The target is a DUF4170 domain-containing protein from Alphaproteobacteria.

Target sequence: MVLCMASFWVIGGEYTDTTFTKLIAGKKKEKYGPFRTYDQAFAIWSEKSWKTFDDCFIRYKIIKKKSR

Starting antibody Fv, numbered sequentially along each chain: VH: QVQLVQSGAEVKKPGSSVKVSCKASGYDIAYYPHHWVRQAPGQGLEWMGVIKLDLGLIDYNQRFKGRVTITADESTSTAYMELSSLRSEDTAVYYCARTRRKKSYLVYWGQGTLVTVSS VL: DIVMTQTPLSLSVTPGQPASISCRSSRSLVDDDGDTLLHWYLQKPGQSPQLLIYKVSNRFIGVPDRFSGSGSGTDFTLKISRVEAEDVGVYYCSQSVDRHYTFGQGTKLEIK

Folding the sequences together gives this model.
């Protein structure tokens, strides 16, 4: 097993409501990454969040994935 | 419907601080951007900053050099703008305003709060 | 910050006559989606600003059809085909392409 290398991703999209659980029909989940550091992912999260700032049903979050 | 009701007029001395409240009704304030805009007597509109509480995103006009603090409290449905180290030039009417869903223009405005800074 | 420049800053109009207000931006107001984020507000005496026109040419609900907006890129115009007494106030153009919204200086419209 290769040693655990953490990677960070930004995931999200447009949801049906502010519970952010179900994506709107016909819209794909957006996924950006992998990034080696949290700060790299945060830069993308910030960019996407500010670009869609005015849409209350759009949400992104940073997730951390380990190789195992 | 959507309503924004601001706190009353204030008279302040130079060097002090003022905190203006903006009580929202008809929606959950966490999910909409709330902007603050001021207007000095006889002058135009000046954007001060914005908060979107659910994302923890806040941005300010750098002209205020860290003197402005914008907050919101979902449990009381109230947004706040605090301006510190007041100067006579800060005499103005202060407005809170909100966009519509998915729109980046200001549709709902509070009635305005006059802040007068004089010695 | 995007600079918004309005002309004229003051306008005195005979009732029933047209009025035209120009707004220029220091850069393009077209966003990544192709929308042009230029808006017009009216502040009547003693009132908060109210939205008139959004995205160049769309009248907000309740705004009479004598108000129209046009323009593209960096040059925009608000027209009032027949000025009425209730149109008195200060007109502002504004951009929201940048999250740091900016406003023109305002154009005060008076009846002569």
């Amino acid at each position: 097993m290769v040693l655990c290398m953490a990677s960070f991703w930004v995931i999200g999209g447009e949801y049906t409501d502010t519970t952010f659980t179900k994506l709107i029909a016909g819209k794909k989940k957006e996924k950006y990454g992998p990034f080696r550091t949290y700060d790299q992912a945060f830069a993308i999260w910030s960019e996407k969040s500010w670009k869609t700032f005015d849409d209350c049903f759009i949400r992104y979050k940073i997730i951390k994935k380990k190789s195992r | 419907q959507v309503q924004l009701v601001q706190s009353g007029a204030e008279v302040k001395k130079p060097g002090s601080s003022v905190k203006v409240s903006c009580k929202a009704s008809g929606y959950d304030i966490a999910y909409y951007p709330h902007h603050w805009v001021r207007q000095a007597p006889g002058q135009g509109l000046e954007w001060m900053g914005v908060i979107k509480l659910d994302l923890g995103l806040i941005d300010y006009n750098q002209r205020f050099k860290g003197r402005v603090t914008i907050t919101a409290d979902e449990s009381t449905s109230t947004a706040y703008m605090e301006l510190s180290s007041l100067r006579s030039e800060d005499t103005a009417v202060y407005y809170c305003a909100r966009t519509r869903r998915k729109k980046s223009y200001l549709v709902y405005w509070g009635q305005g709060t006059l802040v007068t800074v004089s010695s | 910050d995007i600079v918004m420049t309005q002309t004229p800053l003051s306008l005195s109009v005979t009732p029933g006559q047209p009025a035209s207000i120009s707004c220029r931006s220091s850069r393009s107001l077209v966003d990544d989606d192709g929308d042009t984020l230029l808006h017009w507000y009216l502040q009547k005496p003693g009132q908060s600003p109210q939205l008139l026109i959004y995205k160049v040419s769309n009248r907000f609900i309740g705004v009479p059809d004598r108000f129209s907006g046009s323009g593209s890129g960096t040059d925009f115009t608000l027209k009032i085909s027949r000025v009425e007494a209730e149109d008195v106030g200060v007109y502002y153009c504004s951009q929201s392409v940048d999250r740091h919204y900016t406003f023109g200086q305002g154009t005060k419209l008076e009846i002569k």

All structures and outcomes here were predicted by computation, and none was measured in an assay.

The first variant changed VH Val50 to Met in CDR-H2, and its predicted affinity stayed about level with the starting design. Methionine met the same target rings as valine, Trp50 and Phe53, so either hydrophobic side chain seemed adequate. Elsewhere, VH Lys52 lost its hydrogen bond to the target Phe53 backbone, while CDR-H3 gained hydrogen bonds to target Asp54. The starting design remained the current lead.

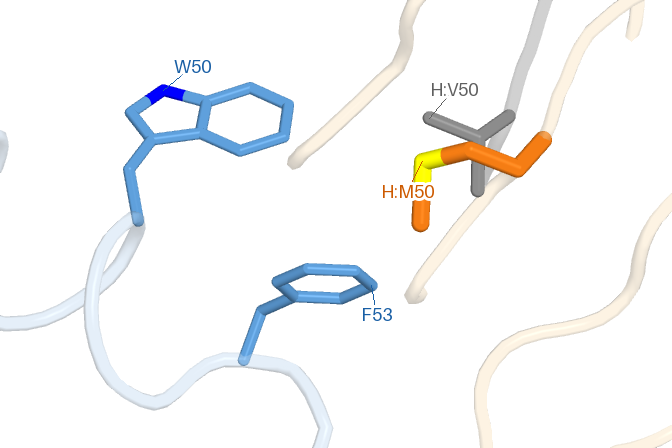
VH Val50 to Met beside target Trp50 and Phe53, with the old side chain gray, the new one orange and target residues blue. In every panel, a dashed line is a polar contact in that particular model; the text counts only contacts that most of the models share.

Where VH Ile58 to Thr was made in CDR-H2, predicted affinity climbed sharply. Both residues only grazed target Trp50, and the other changes were losses: VH Leu57 left target Ser49, and VH Arg101 stopped packing against target Cys56. The contacts did not explain the gain. A smaller, more polar side chain may have suited the loop itself better. This variant became the current lead.

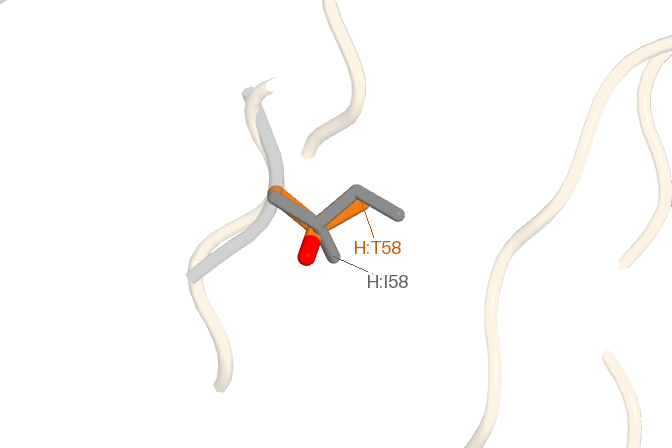
VH Ile58 to Thr, with no target residue near enough to be drawn.

VH Tyr32 to Asn, in CDR-H1, was likely a setback for predicted affinity. Tyrosine had rested against target Cys56, which asparagine scarcely reached. VH Arg101 also traded its backbone hydrogen bond with Cys56 for packing against that residue and target Asp55. A small polar amide may have been a poor substitute for a larger, more hydrophobic side chain. Tyr32 stayed.

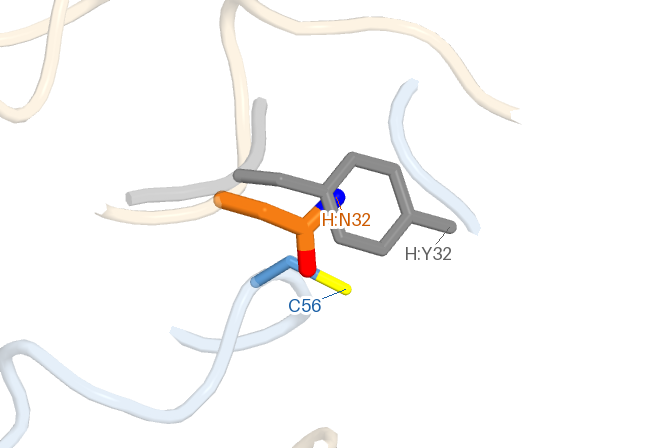
VH Tyr32 to Asn, shown with target Cys56.

With VH Tyr31 to Arg in CDR-H1 and VH Leu57 to Ile in CDR-H2, predicted affinity fell far below the current lead. Arginine kept tyrosine's contacts with target Thr18 and Phe20 but brought a positive charge close to target Arg59. Isoleucine held target Trp50 and Phe53, yet exchanged Trp45 for Ser49. Charge repulsion and poorer aromatic packing were both plausible costs, and the pair could not separate them. Neither mutation was kept.

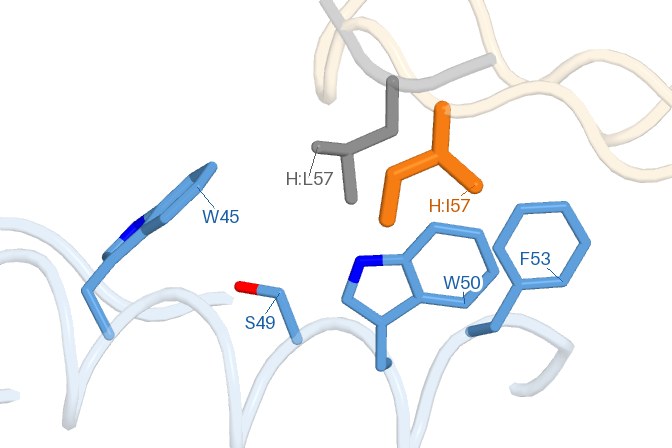
VH Leu57 to Ile among target Trp45, Ser49, Trp50 and Phe53.

Where VH Arg101 to Asn and VH Lys103 to Glu were made together in CDR-H3, modelled affinity rose. Arginine had formed a salt bridge with target Glu14, a backbone hydrogen bond with Cys56 and a contact with Phe57. Asparagine instead lay against Cys56 and hydrogen-bonded to its backbone, a role that suits a short amide. Position 103 only brushed target Asp54 before and after.

Nearby, VH Lys52 gained a hydrogen bond to the target Asp55 backbone and VH Lys102 a backbone hydrogen bond with target Asp54, while VH Asp59 left target Trp50. Closer pairing with the target's main chain may have outweighed the losses, though neither mutation could be credited alone. Both entered the current lead.

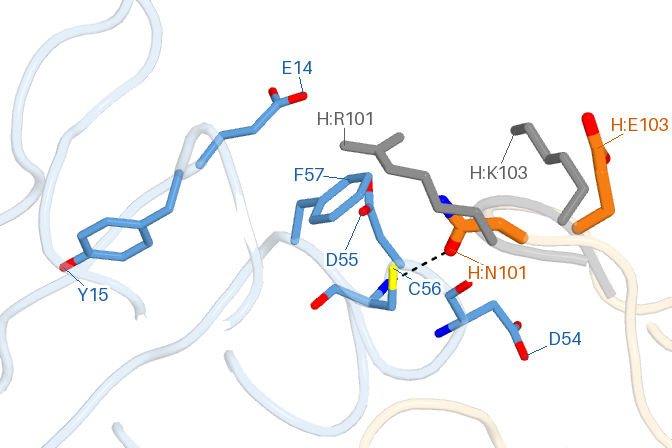
VH Arg101 to Asn and Lys103 to Glu, with target Glu14, Asp54, Asp55, Cys56 and Phe57.

The pairing of VH Leu57 to Val with VH Lys102 to Arg was likely a major setback for computed affinity. Valine still touched target Trp45, Trp50 and Phe53. Arginine reproduced lysine's salt bridges to target Glu14 and Asp55 and its backbone bond with Asp54. The contacts therefore offered no explanation, although a shorter valine or a bulkier arginine tip could have reached the same partners with a poorer fit. The current lead was unchanged.

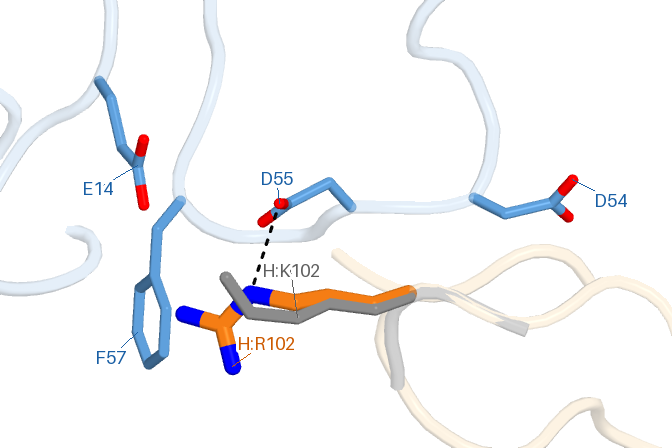
VH Lys102 to Arg beside target Glu14, Asp54, Asp55 and Phe57.

After VH Leu57 to Asn and VH Ser104 to His, predicted affinity was greatly diminished. Leucine had sat against target Trp45, Trp50 and Phe53, while serine, in CDR-H3, had hardly met target Asp54. The variant could not be placed reliably on the target, so its contacts were unknown. A polar amide would be expected to suit that aromatic patch poorly, but the larger histidine may also have interfered. Both mutations were dropped.

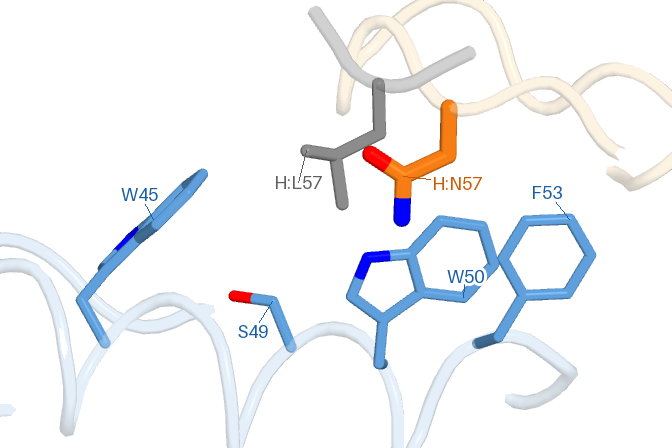
VH Leu57 to Asn, shown with target Trp45, Ser49, Trp50 and Phe53.

Where VH Asp54 to Thr and VH Leu57 to Val were combined in CDR-H2, expected affinity dropped steeply. Neutral threonine gave up aspartate's salt bridge with target Arg59 and found no stable partner. Of leucine's aromatic neighbours, valine kept only target Trp50, although VH Leu55 picked up target Ser49 and Phe53. Losing the charge pair, thinning the hydrophobic packing, or both could have been responsible. The current lead stood.

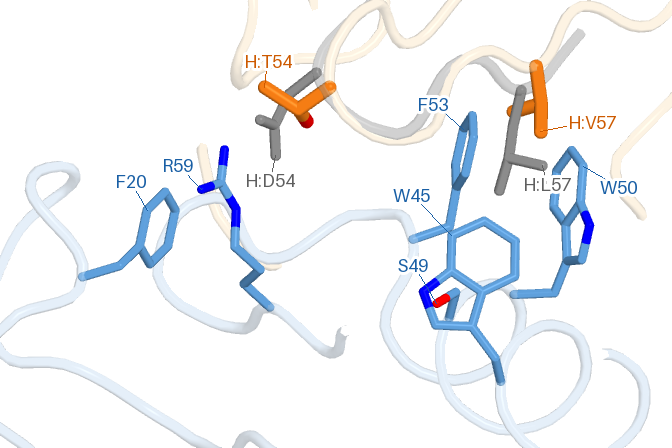
VH Asp54 to Thr and Leu57 to Val, with target Phe20, Trp45, Trp50, Phe53 and Arg59.

VH Asn101 to His together with VH Lys102 to Gly was likely a step down in predicted affinity. Histidine spread across target Asp55, Cys56 and Phe57 but lacked asparagine's hydrogen bond to the Cys56 backbone. Glycine preserved the backbone bond with target Asp54, which needs no side chain, but lost the salt bridges to Glu14 and Asp55. Wider packing apparently did not repay the missing polar interactions, and neither mutation was adopted.

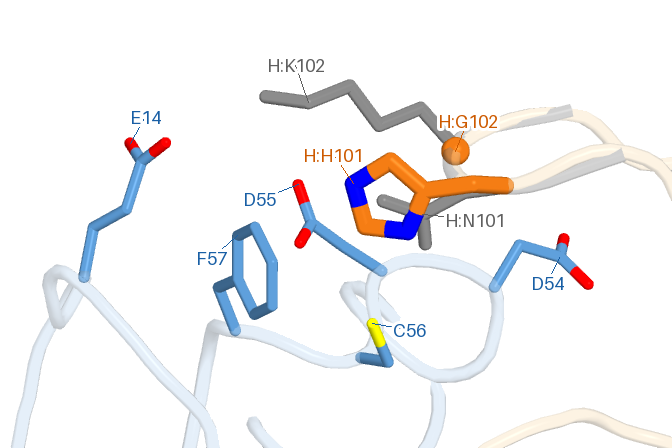
VH Asn101 to His and Lys102 to Gly, with target Glu14, Asp54, Asp55, Cys56 and Phe57.

With VH Pro33 to Ala in CDR-H1 and VH Val50 to Glu, computed affinity sank well below the current lead. Proline and valine had both pressed against target Phe53, and the variant yielded no trustworthy binding orientation. Methionine had been tolerated at position 50, but a carboxylate is costly to bury beside a nonpolar ring. Alanine also offers less surface and less rigidity than proline, so either mutation could have contributed. Both were discarded.

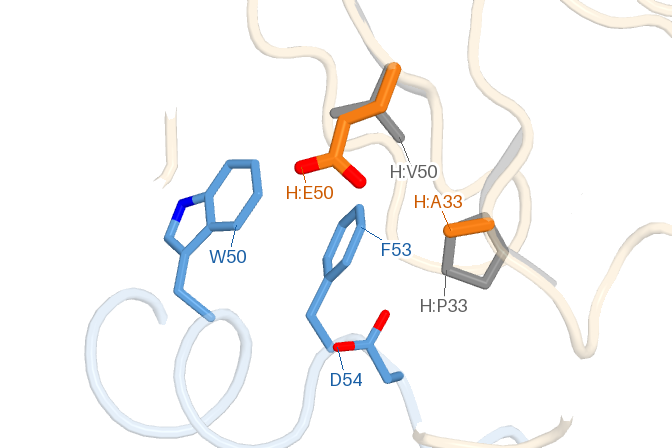
VH Pro33 to Ala and Val50 to Glu, overlaid on the earlier design's pose, with target Trp50, Phe53 and Asp54.

Where VH Tyr31 to Val and VH Asn101 to Tyr were introduced, predicted affinity declined sharply. Valine kept target Thr18 and reached Cys56, but lost the aromatic partner Phe20. The new tyrosine lay against target Cys56 and Phe57 without the hydrogen bond to the Cys56 backbone. As with histidine, a ring at position 101 accompanied a decline, but again a second mutation clouded the cause. The current lead was retained.

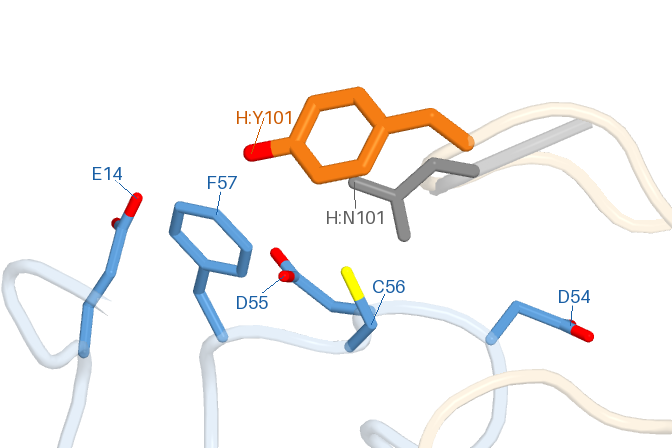
VH Asn101 to Tyr beside target Glu14, Asp54, Asp55, Cys56 and Phe57.

VH Arg100 to Asn, in CDR-H3, was likely a wash for modelled affinity. Either residue made only glancing contact with target Asp54, and the rest of the interface was unchanged. This positive charge seemed to contribute little, despite the acidic residue nearby. Arg100 stayed in the current lead.

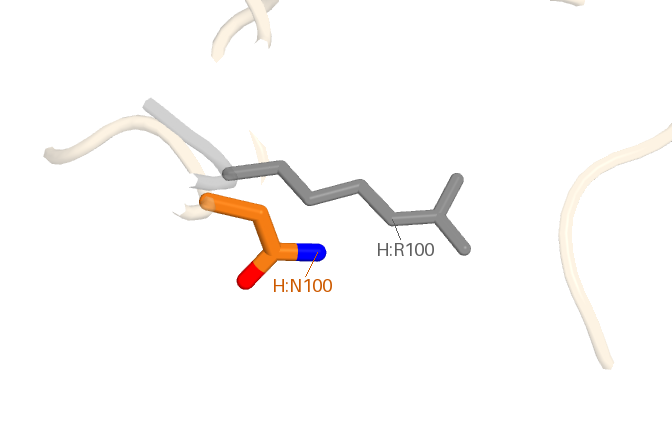
VH Arg100 to Asn, with no target residue within drawing range.

After VH Ile51 to Trp in CDR-H2, predicted affinity was lower than in the current lead. Neither side chain did more than skim target Phe53, but the neighbouring VH Lys52 lost its hydrogen bond to the target Asp55 backbone. The bulky indole may have disturbed the loop while adding no useful contact. Ile51 was kept.

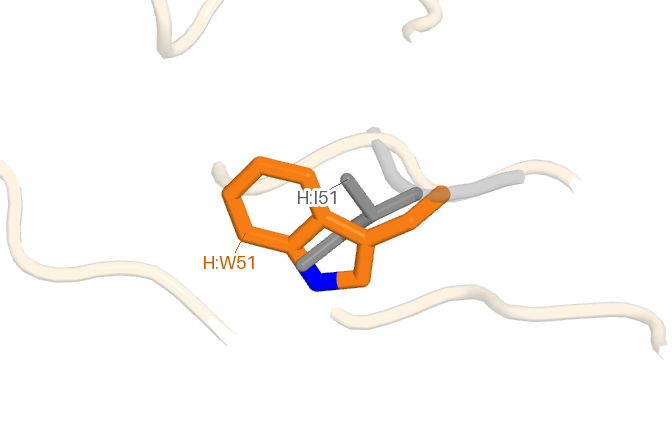
VH Ile51 to Trp, with no target residue close enough to appear.

Where VH Glu103 to Trp was made, expected affinity slipped. The position remained at the fringe of target Asp54, but its neighbours changed. VH Lys102 lost its backbone bond with that aspartate, while VH Asn101 switched to a backbone-to-backbone bond with target Cys56 and gained contact with Phe57. The large ring plausibly unsettled the way CDR-H3 met the target loop. Glu103 remained.

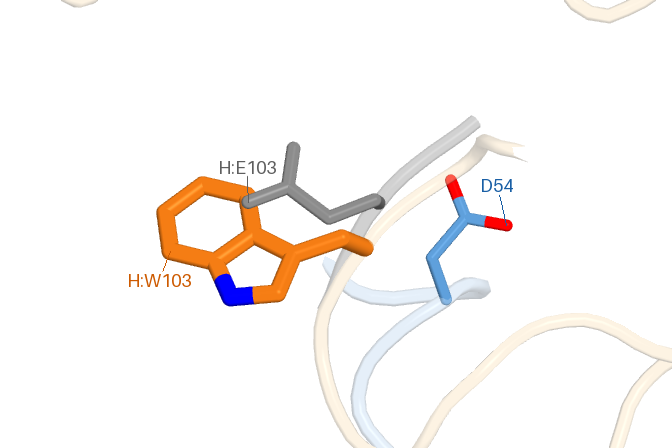
VH Glu103 to Trp, shown with target Asp54.

VH Thr58 to Ser was likely neutral for predicted affinity. Serine, like threonine, only grazed target Trp50, and a salt bridge between VL Asp32 and target Lys51 appeared without evident benefit. The result fitted a preference at position 58 for a small hydroxyl-bearing residue over isoleucine. The current lead kept threonine.

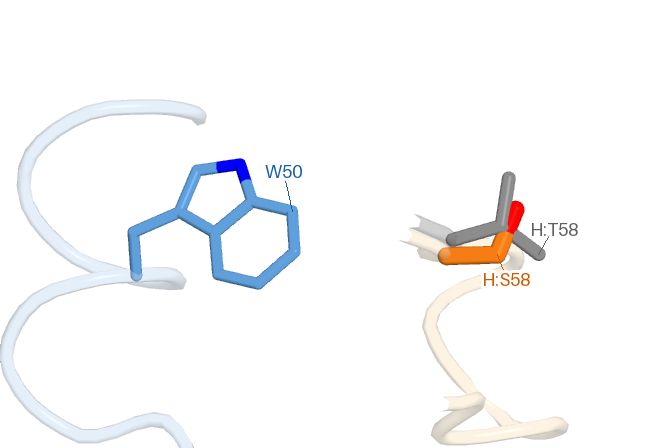
VH Thr58 to Ser, shown with target Trp50.

With VH Tyr32 to Ile and VH Lys52 to His, predicted affinity held about steady. Isoleucine hardly reached target Cys56. Histidine stayed against target Phe53 but lacked lysine's hydrogen bonds to the Phe53 and Asp55 backbone. New packing by VH Pro33 against target Asp54, and by VH Leu55 against target Ser49 and Arg59, may have compensated, although VH Leu57 left Phe53. Neither the Tyr32 contact nor the Lys52 bonds therefore appeared indispensable. The current lead did not change.

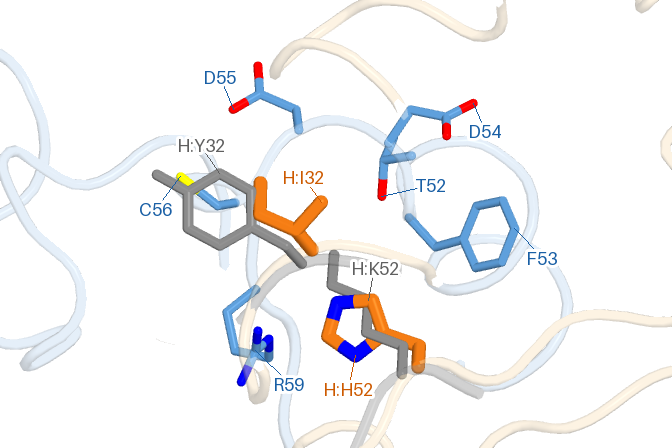
VH Tyr32 to Ile and Lys52 to His, with target Thr52, Phe53, Asp54, Asp55, Cys56 and Arg59.

The best design overall carried VH Ile58 to Thr, Arg101 to Asn and Lys103 to Glu. Its predicted affinity was far above that of the starting design, and its interface was modelled with confidence.

Final sequence: VH: QVQLVQSGAEVKKPGSSVKVSCKASGYDIAYYPHHWVRQAPGQGLEWMGVIKLDLGLTDYNQRFKGRVTITADESTSTAYMELSSLRSEDTAVYYCARTRNKESYLVYWGQGTLVTVSS VL: DIVMTQTPLSLSVTPGQPASISCRSSRSLVDDDGDTLLHWYLQKPGQSPQLLIYKVSNRFIGVPDRFSGSGSGTDFTLKISRVEAEDVGVYYCSQSVDRHYTFGQGTKLEIK

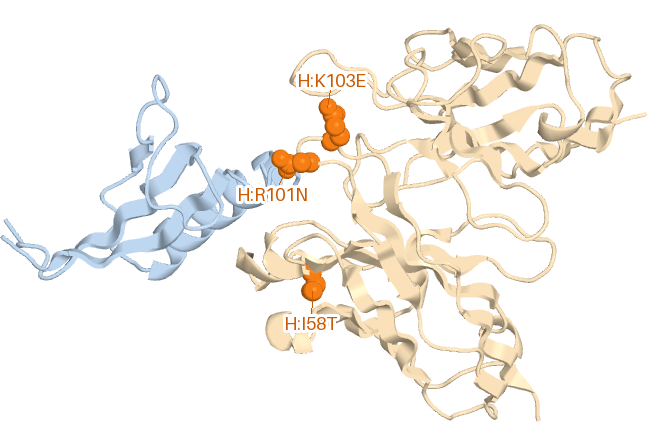
The whole final complex, with the target pale blue, the binder pale orange and the side chains that differ from the start as orange spheres.

Taken together, the predictions favored hydrophobic cover for the target's Trp45, Trp50 and Phe53. VH Pro33, Val50, Leu55 and Leu57 supplied it, with VL Arg99 also lying against Trp50. Every variant that replaced Leu57 fared far worse, though always alongside another mutation. In CDR-H1, the predictions favored tyrosine at VH 31 against target Thr18 and Phe20, and a sizeable hydrophobic residue at VH 32.

Around that patch, the favored designs matched charges and hydrogen-bonded to the target's backbone. They had aspartate at VH 54 for target Arg59, lysine at VH 102 for target Glu14 and Asp55, and asparagine at VH 101 for the Cys56 backbone. VH Lys52 also bonded to the target backbone but seemed more replaceable. The largest gain came at the margin, at VH 58, where threonine and serine served about equally well.

The predictions disfavored tryptophan at VH 51 or 103 and asparagine at VH 32. Less certainly, because the mutations came in pairs, they argued against polar or charged side chains facing the aromatic patch, a positive charge at VH 31 near target Arg59, rings at VH 101, and replacing VH Lys102.